# Design review: a nanobody against Methanoregula ferredoxin

The target is ferredoxin from Methanoregula sp.

Target sequence: MKVTIDRMQCVSCGSCWDTCPILFVQNAEDSFSEIVPEYQEKGDPATSIILPDTIDCARDAADLCPAAIITIVE

Starting nanobody, numbered sequentially along the chain: QVQLQESGGGLVQAGGSLRLSCAASGRIYSIYNMGWYRQAPGKEREFVATIRDDGTTNYADSVKGRFTISRDNAKNTVYLQMNSLKPEDTAVYYCAAVLEEPVTSPRHKRRLSVYWGQGTQVTVSS

Folding the sequences together gives this model.
């Protein structure tokens, strides 16, 4: 499973990093949601590597996002 | 069915203060958070501050120590006290509310919706 964020559409509501803090963090410079550095693909804050199956909270975060900017790629 | 109304914007000299207000009205089940965002002409919208229902606050680094967000839960109203204003704070300030919607289906997933105000202009002259 891979996760992507359309970060420029983020409303910084906090639901993703409340729901799935292992994967999402608020970027200190722009306040948008980003993939935590450990899981970023090539340092891209908007794109994850292929995630371990134990990070299943990513689906809940995507479902809950009020801006619908988090995409799960199987 | 949810409306947000901002007030308190205006023209102020650098170093001055303004207090913005935003009142939410309509069918409100539960509020996840409320906050302030701003957009200068030709720039992307920028996060300013949020306050959660439990009072937890979050601020952009550019406003920490100068701006204070607060909330009157009885009135579904959020405030932004802006002190030590700078010309770079000039923008249209938007209120936003993230509401949790009631669960009405047997396959119950939580839902959040974003509602935006119309914006209020803040202009800081040097």
């Amino acid at each position: 499973m891979k996760v992507t964020i359309d970060r420029m559409q983020c409303v910084s509501c906090g639901s993703c990093w409340d729901t799935c803090p292992i994967l999402f963090v608020q970027n200190a410079e722009d306040s948008f949601s980003e993939i935590v550095p450990e899981y970023q693909e090539k340092g891209d804050p908007a794109t994850s590597i292929i995630l371990p199956d134990t990070i299943d909270c990513a689906r809940d975060a995507a479902d809950l996002c009020p801006a619908a900017i988090i995409t799960i790629v199987e | 069915q949810v409306q947000l109304q901002e007030s308190g914007g205006g023209l102020v000299q650098a170093g001055g203060s303004l207090r913005l207000s935003c009142a939410a009205s309509g069918r409100i089940y539960s509020i996840y958070n409320m906050g302030w965002y701003r957009q200068a002409p030709g720039k992307e919208r920028e996060f300013v501050a949020t306050i959660r229902d439990d009072g937890t606050t979050n601020y952009a680094d550019s406003v920490k120590g100068r701006f204070t967000i607060s909330r009157d839960n009885a009135k579904n109203t959020v405030y932004l006290q802006m002190n030590s204003l700078k010309p770079e704070d000039t923008a249209v300030y938007y209120c936003a509310a993230v509401l949790e919607e009631p669960v009405t289906s047997p396959r119950h997933k939580r839902r959040l919706s974003v509602y935006w105000g119309q914006g209020t202009q803040v202009t800081v002259s040097s």

All structures and effects on binding described here are computed, and none has been tested by experiment.

## 1. N33Q+S113Y

In the starting nanobody, which serves as the first reference, N33 in CDR1 hydrogen-bonds to the backbone of target C13, and S113 in CDR3 grazes target P66. N33Q+S113Y is a predicted gain for binding and becomes the reference.

Q33 hydrogen-bonds to the backbone of target V11 and rests against C13, while Y113 still only grazes P66. The pose shifts: binder F47 meets target F32 and binder V114 meets target A67, but binder Y32 leaves target S15 and D18, and binder N58 loses its hydrogen bond to target Q26. Glutamine's extra reach may allow a better seating, though the two changes arrive together and neither can take the credit alone.

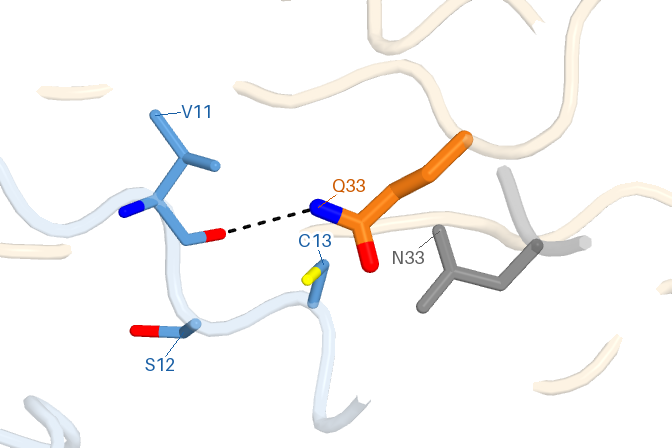
N33Q is shown beside target V11, S12 and C13, with the old side chain in gray, the new one in orange and target residues in blue. In every panel, a dashed line is a polar contact in that particular model; the text goes by what most predictions agree on, which may be fewer bonds.

## 2. V114F

Binder V114, in CDR3, lies against target P66 and A67. Swapping in V114F is expected to leave a much weaker binder, so the reference stands.

F114 contacts target V11 and P66 but gives up A67. Binder W116 loses its contact with target V11, while binder H108 gains one with target D63. The ring is probably too bulky for this hydrophobic patch and reaches V11 at the expense of W116.

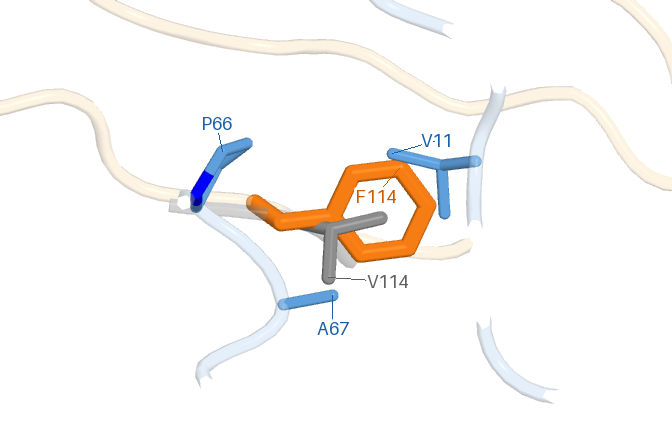
V114F is shown with target V11, P66 and A67.

## 3. V114Y

This mutant puts tyrosine in place of the same valine, next to target P66 and A67. The calculations indicate that V114Y strongly disfavors complex formation, and valine stays.

The modelled complex has no reliable arrangement, so there are no new contacts to read. With both aromatic replacements faring badly, limited room is the simplest inference.

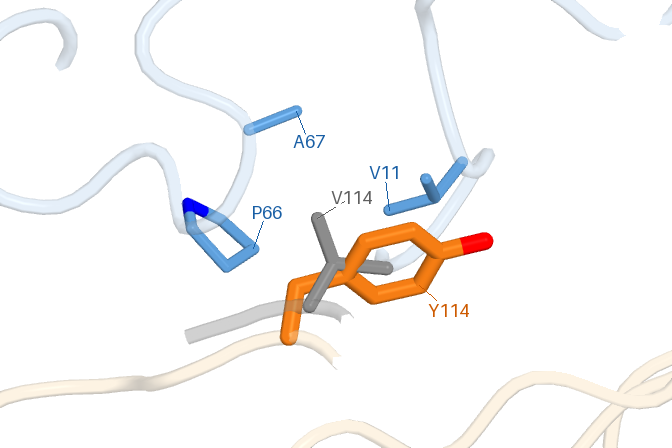
V114Y is shown with target V11, P66 and A67.

## 4. T50F+R110V

Binder T50 in CDR2 has only marginal contact with target V11, as does R110 in CDR3 with target L64. Against the target, the T50F+R110V form is predicted to perform worse than the reference, and it is set aside.

F50 packs against target S12, V110 has no lasting contact, and binder R111 gains a hydrogen bond to the backbone of target D63. A large nonpolar ring may sit poorly against the small, polar S12, or losing a positive charge may weaken attraction to nearby acidic residues. This mutant cannot separate the two.

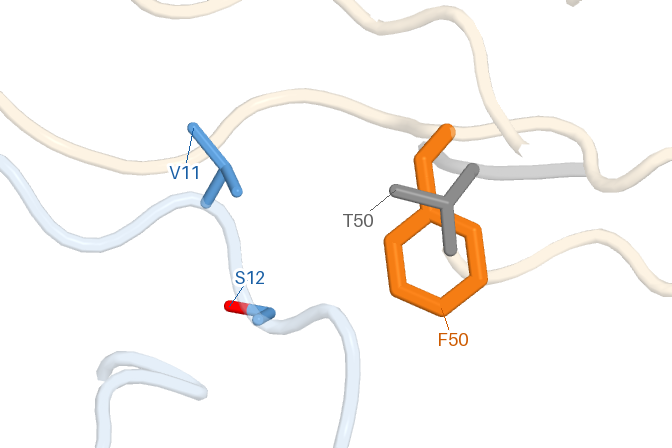
T50F is shown with target V11 and S12.

## 5. Y32A

In the reference, Y32 of CDR1 just brushes target C13. The Y32A mutant's modelled engagement with the target likely remains steady, and the reference keeps tyrosine.

A32 makes no consistent contact, and binder H108 settles against target D63. The ring seems to contribute little in this pose, having already moved away from target S15 and D18.

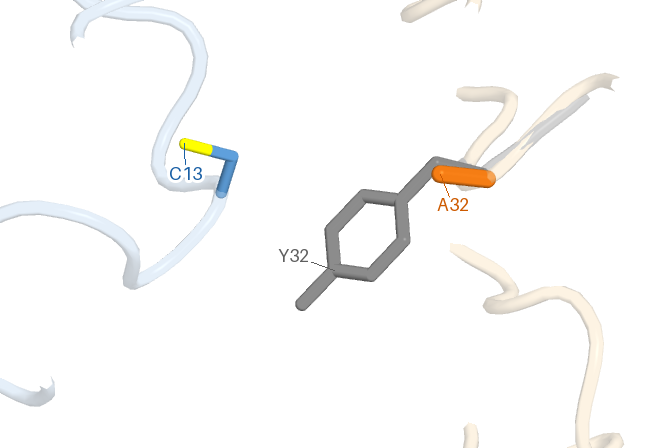
Y32A is shown with target C13.

## 6. Y32M+Q33W

Both changes fall in CDR1, where Y32 skims target C13 and Q33 both lies against C13 and hydrogen-bonds to the target V11 backbone. The binder bearing Y32M+Q33W is predicted to stick far worse than the reference, and neither change is kept.

No dependable pose emerges, so contacts cannot explain the result. Q33W is the likelier cause, since position 32 tolerates alanine and a rigid indole would struggle to reproduce glutamine's hydrogen bond. A cost from methionine remains possible.

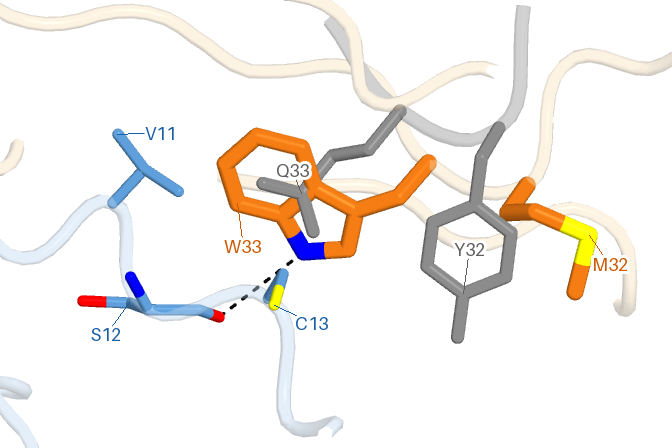
Y32M+Q33W is shown with target V11, S12 and C13.

## 7. R110H

Binder R110, in CDR3, makes glancing contact with L64 on a target helix. R110H is computed to be binding-neutral, and the reference is unchanged.

H110 touches L64 just as lightly, and binder R111 again bonds to the backbone of target D63, with no evident benefit. Histidine is usually uncharged, so arginine's charge looks dispensable. That points toward T50F as the problem in mutant 4, without proving it.

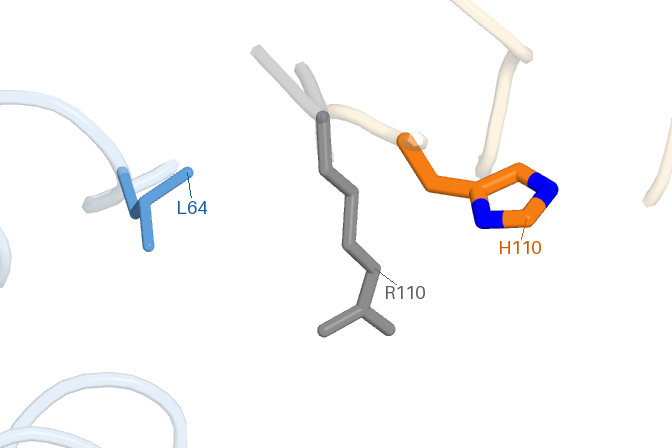
R110H is shown with target L64.

## 8. K109G

Binder K109, also in CDR3, forms salt bridges with target D60 and D63. Swapping in K109G is expected to leave an about equally good binder, and lysine stays in the reference.

G109 has no stable contact with the target, while binder H108 comes up against D63. Salt bridges near solvent often yield little net energy because water already satisfies the charges, which may be the case here.

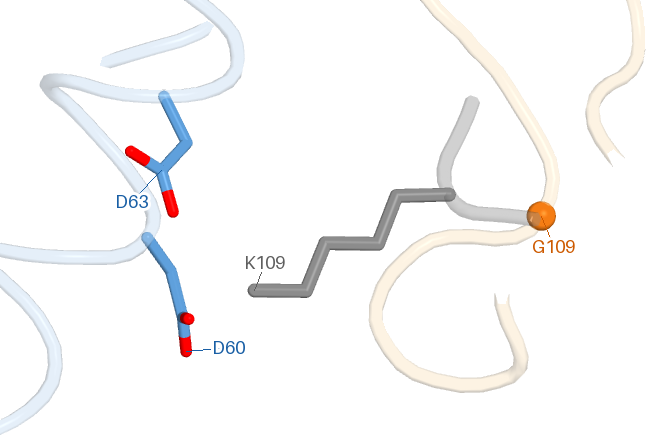
K109G is shown with target D60 and D63.

## 9. L112A

Binder L112, in CDR3, packs against P66 in a target loop. The calculations indicate that L112A favors complex formation, and this mutant becomes the reference.

A112 only brushes P66, but Y37 in the binder framework gains contact with target F32. Leucine may hold the surfaces slightly apart, so that trimming it lets the framework sit closer.

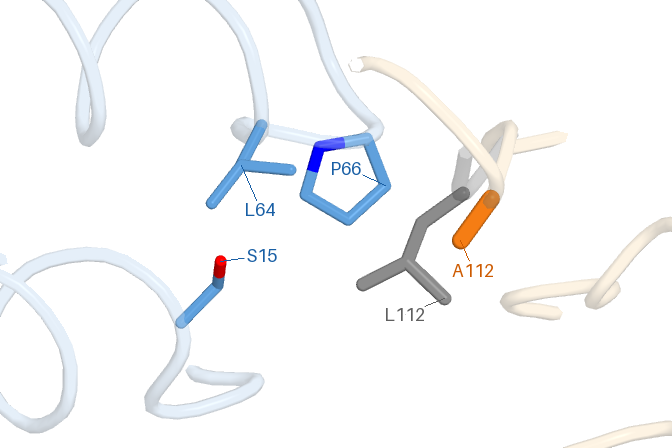
L112A is shown with target S15, L64 and P66.

## 10. R52F

Binder R52, in CDR2, hydrogen-bonds to the backbone of target C13. The R52F form is predicted to perform worse against the target than the reference, so arginine is retained.

F52 rests on C13 without the hydrogen bond, and binder K109 loses its salt bridge to target D60. This stretch of target backbone probably needs a hydrogen-bond donor, which a phenyl ring cannot supply.

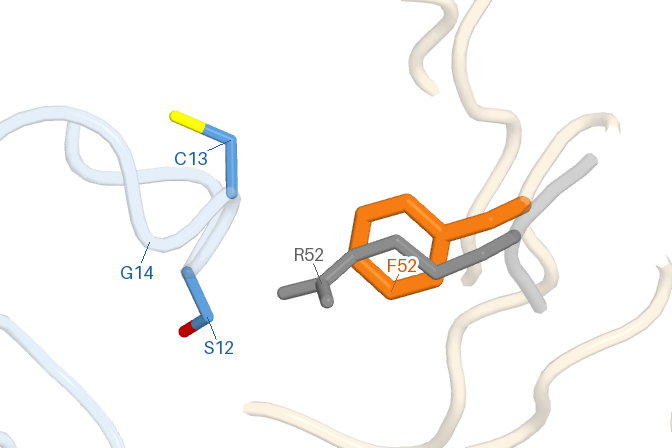
R52F is shown with target S12, C13 and G14.

## 11. A112Y+V114M

In CDR3, A112 lightly touches target P66, while V114 nestles against target V11, P66 and A67 and shares a backbone-to-backbone hydrogen bond with P66. With A112Y+V114M, modelled engagement likely fades sharply, and the reference holds.

Y112 packs against P66, and M114 keeps valine's packing partners but loses the hydrogen bond. Binder R107 gains a salt bridge to target D60, and binder H108 meets target D60 and L64. Meanwhile, binder Y37 parts from target F32, and binder K109 from target D60. The added bulk plausibly displaces CDR3, and the new contacts do not compensate. Either change could be responsible.

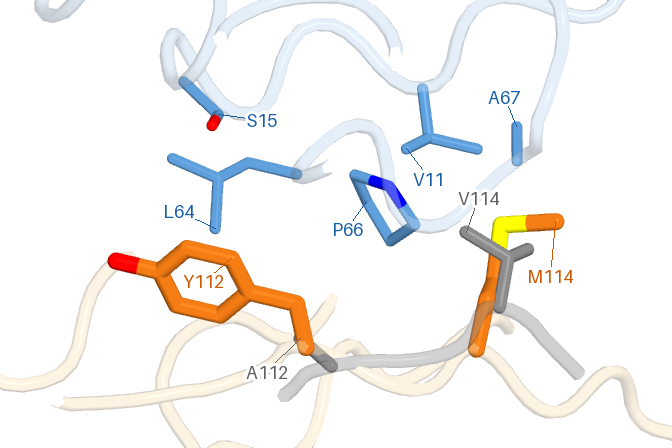
A112Y+V114M is shown with target V11, S15, L64, P66 and A67.

## 12. A112F+Y113S

Binder A112 and Y113 each make slight contact with target P66, and Y113S restores the starting serine. The binder bearing A112F+Y113S is expected to stick far less well than the reference and is not carried forward.

F112 packs against P66, while S113 remains at its fringe. These contacts do not explain so large a drop. Crowding at 112 would fit the predicted preference for alanine over leucine, but removing Y113 may also matter.

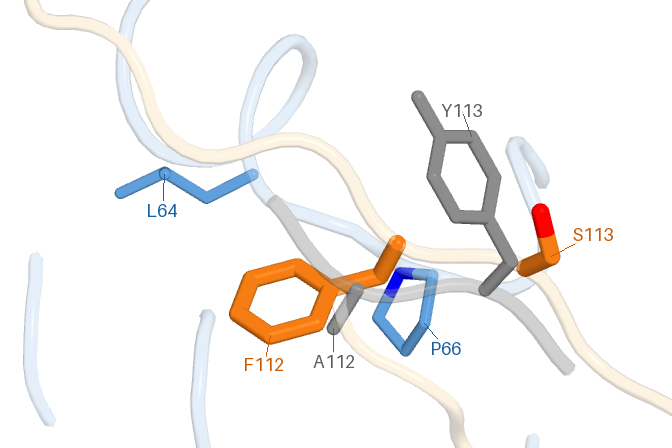
A112F+Y113S is shown with target L64 and P66.

## 13. N58Q

Binder N58, in CDR2, has no persistent contact with the target in the reference. N58Q is a predicted gain for binding, and the mutant becomes the reference.

Q58 hydrogen-bonds to Q26 on a target strand, recovering the pairing lost when the pose shifted in mutant 1. One more methylene probably lets the same amide group span the gap. Binder K109 loses its salt bridge to target D60, consistent with that bridge mattering little.

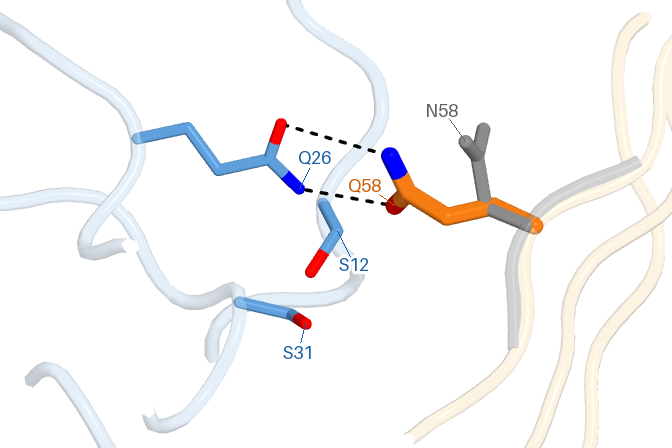
N58Q is shown with target S12, Q26 and S31.

## 14. Y32I+Q58N

Binder Y32 grazes target C13, and binder Q58 holds the hydrogen bond to target Q26. Swapping in Y32I+Q58N is expected to leave a much weaker binder, so both reference residues stay.

Neither I32 nor N58 keeps a regular contact. Binder R52 loses a hydrogen bond it makes in the reference to the target S12 backbone, and binder A112 loses its packing against target P66, although binder H108 bonds to target D63. Undoing N58Q probably explains part of the drop. Isoleucine may add to it, even though alanine is tolerated at 32.

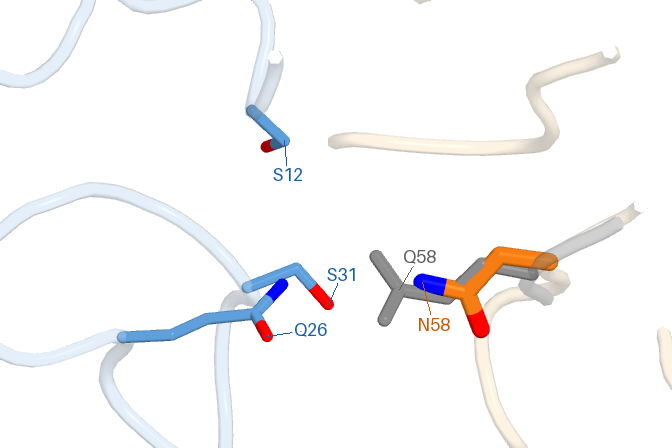
Q58N is shown with target S12, Q26 and S31.

## 15. A112I

In the current reference, binder A112 sits against target P66. The calculations indicate that A112I strongly disfavors complex formation, and alanine stays.

I112 also packs against P66, so the contacts alone give no reason. Leucine, isoleucine and the paired changes containing tyrosine or phenylalanine all compare poorly with alanine, suggesting a size limit. Isoleucine's branch next to the backbone may be especially hard to accommodate.

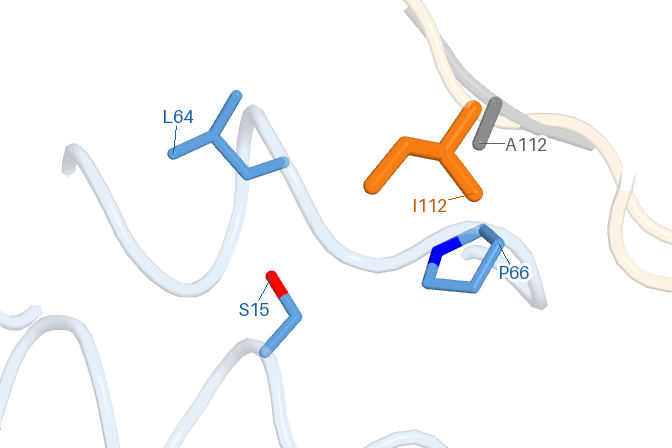
A112I is shown with target S15, L64 and P66.

## 16. Q33I

Binder Q33 hydrogen-bonds to the backbone of target V11 and lies against target C13. The Q33I form is predicted to perform far worse than the reference, which keeps glutamine.

I33 preserves the C13 contact, but its side chain cannot hydrogen-bond. Binder R52 also loses its bond to the target S12 backbone, and binder A112 its packing against target P66. The glutamine amide therefore seems to help position the wider interface.

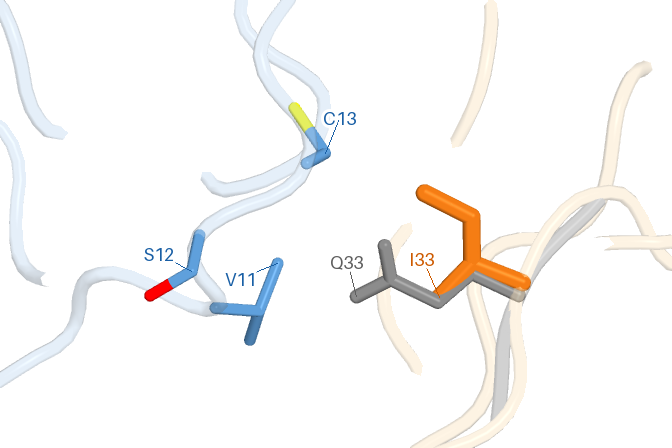
Q33I is shown with target V11, S12 and C13.

## The resulting design and what the target wants

The best design overall is mutant 13, which carries N33Q+N58Q+L112A+S113Y. It is predicted to bind far better than the starting nanobody, and its interface is modelled with confidence.

Final sequence: QVQLQESGGGLVQAGGSLRLSCAASGRIYSIYQMGWYRQAPGKEREFVATIRDDGTTQYADSVKGRFTISRDNAKNTVYLQMNSLKPEDTAVYYCAAVLEEPVTSPRHKRRAYVYWGQGTQVTVSS

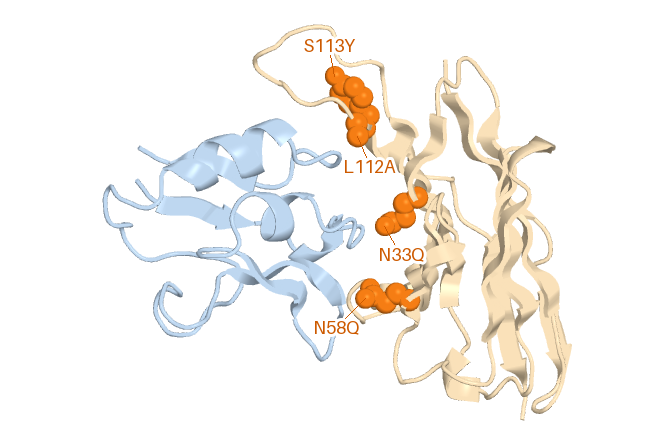
The whole final complex is shown with the target in pale blue, the binder in pale orange and side chains that differ from the start as orange spheres.

The predictions favor hydrogen-bonding side chains facing the target backbone from V11 to C13. Binder Q33 and Y37 bond to V11, and binder R52 to S12 and C13. Nonpolar replacements at 33 or 52 can keep contact and still lose predicted binding. At binder position 58, glutamine reaches target Q26 where asparagine, in this pose, does not.

Around target P66, the predictions favor compact nonpolar residues: alanine at binder position 112 and valine at 114, whose backbone also bonds to P66. Binder V98 joins them against that proline. The framework supplies further packing, with Y37 against target V11 and F32, F47 against target S12, S31 and F32, W116 against target V11, and E44 against target M8. V98 and these framework residues are never varied, so their value is inferred from the model alone, and the contribution of Y113 is never isolated.

Binder positions 32, 109 and 110 each accept a substitution with little predicted effect, and extra contacts with target D60 and D63 bring no consistent benefit. The predictions argue against adding bulk at 112 or 114, removing hydrogen-bond donors at 33 or 52, shortening Q58 and, less certainly, placing a large ring at 50.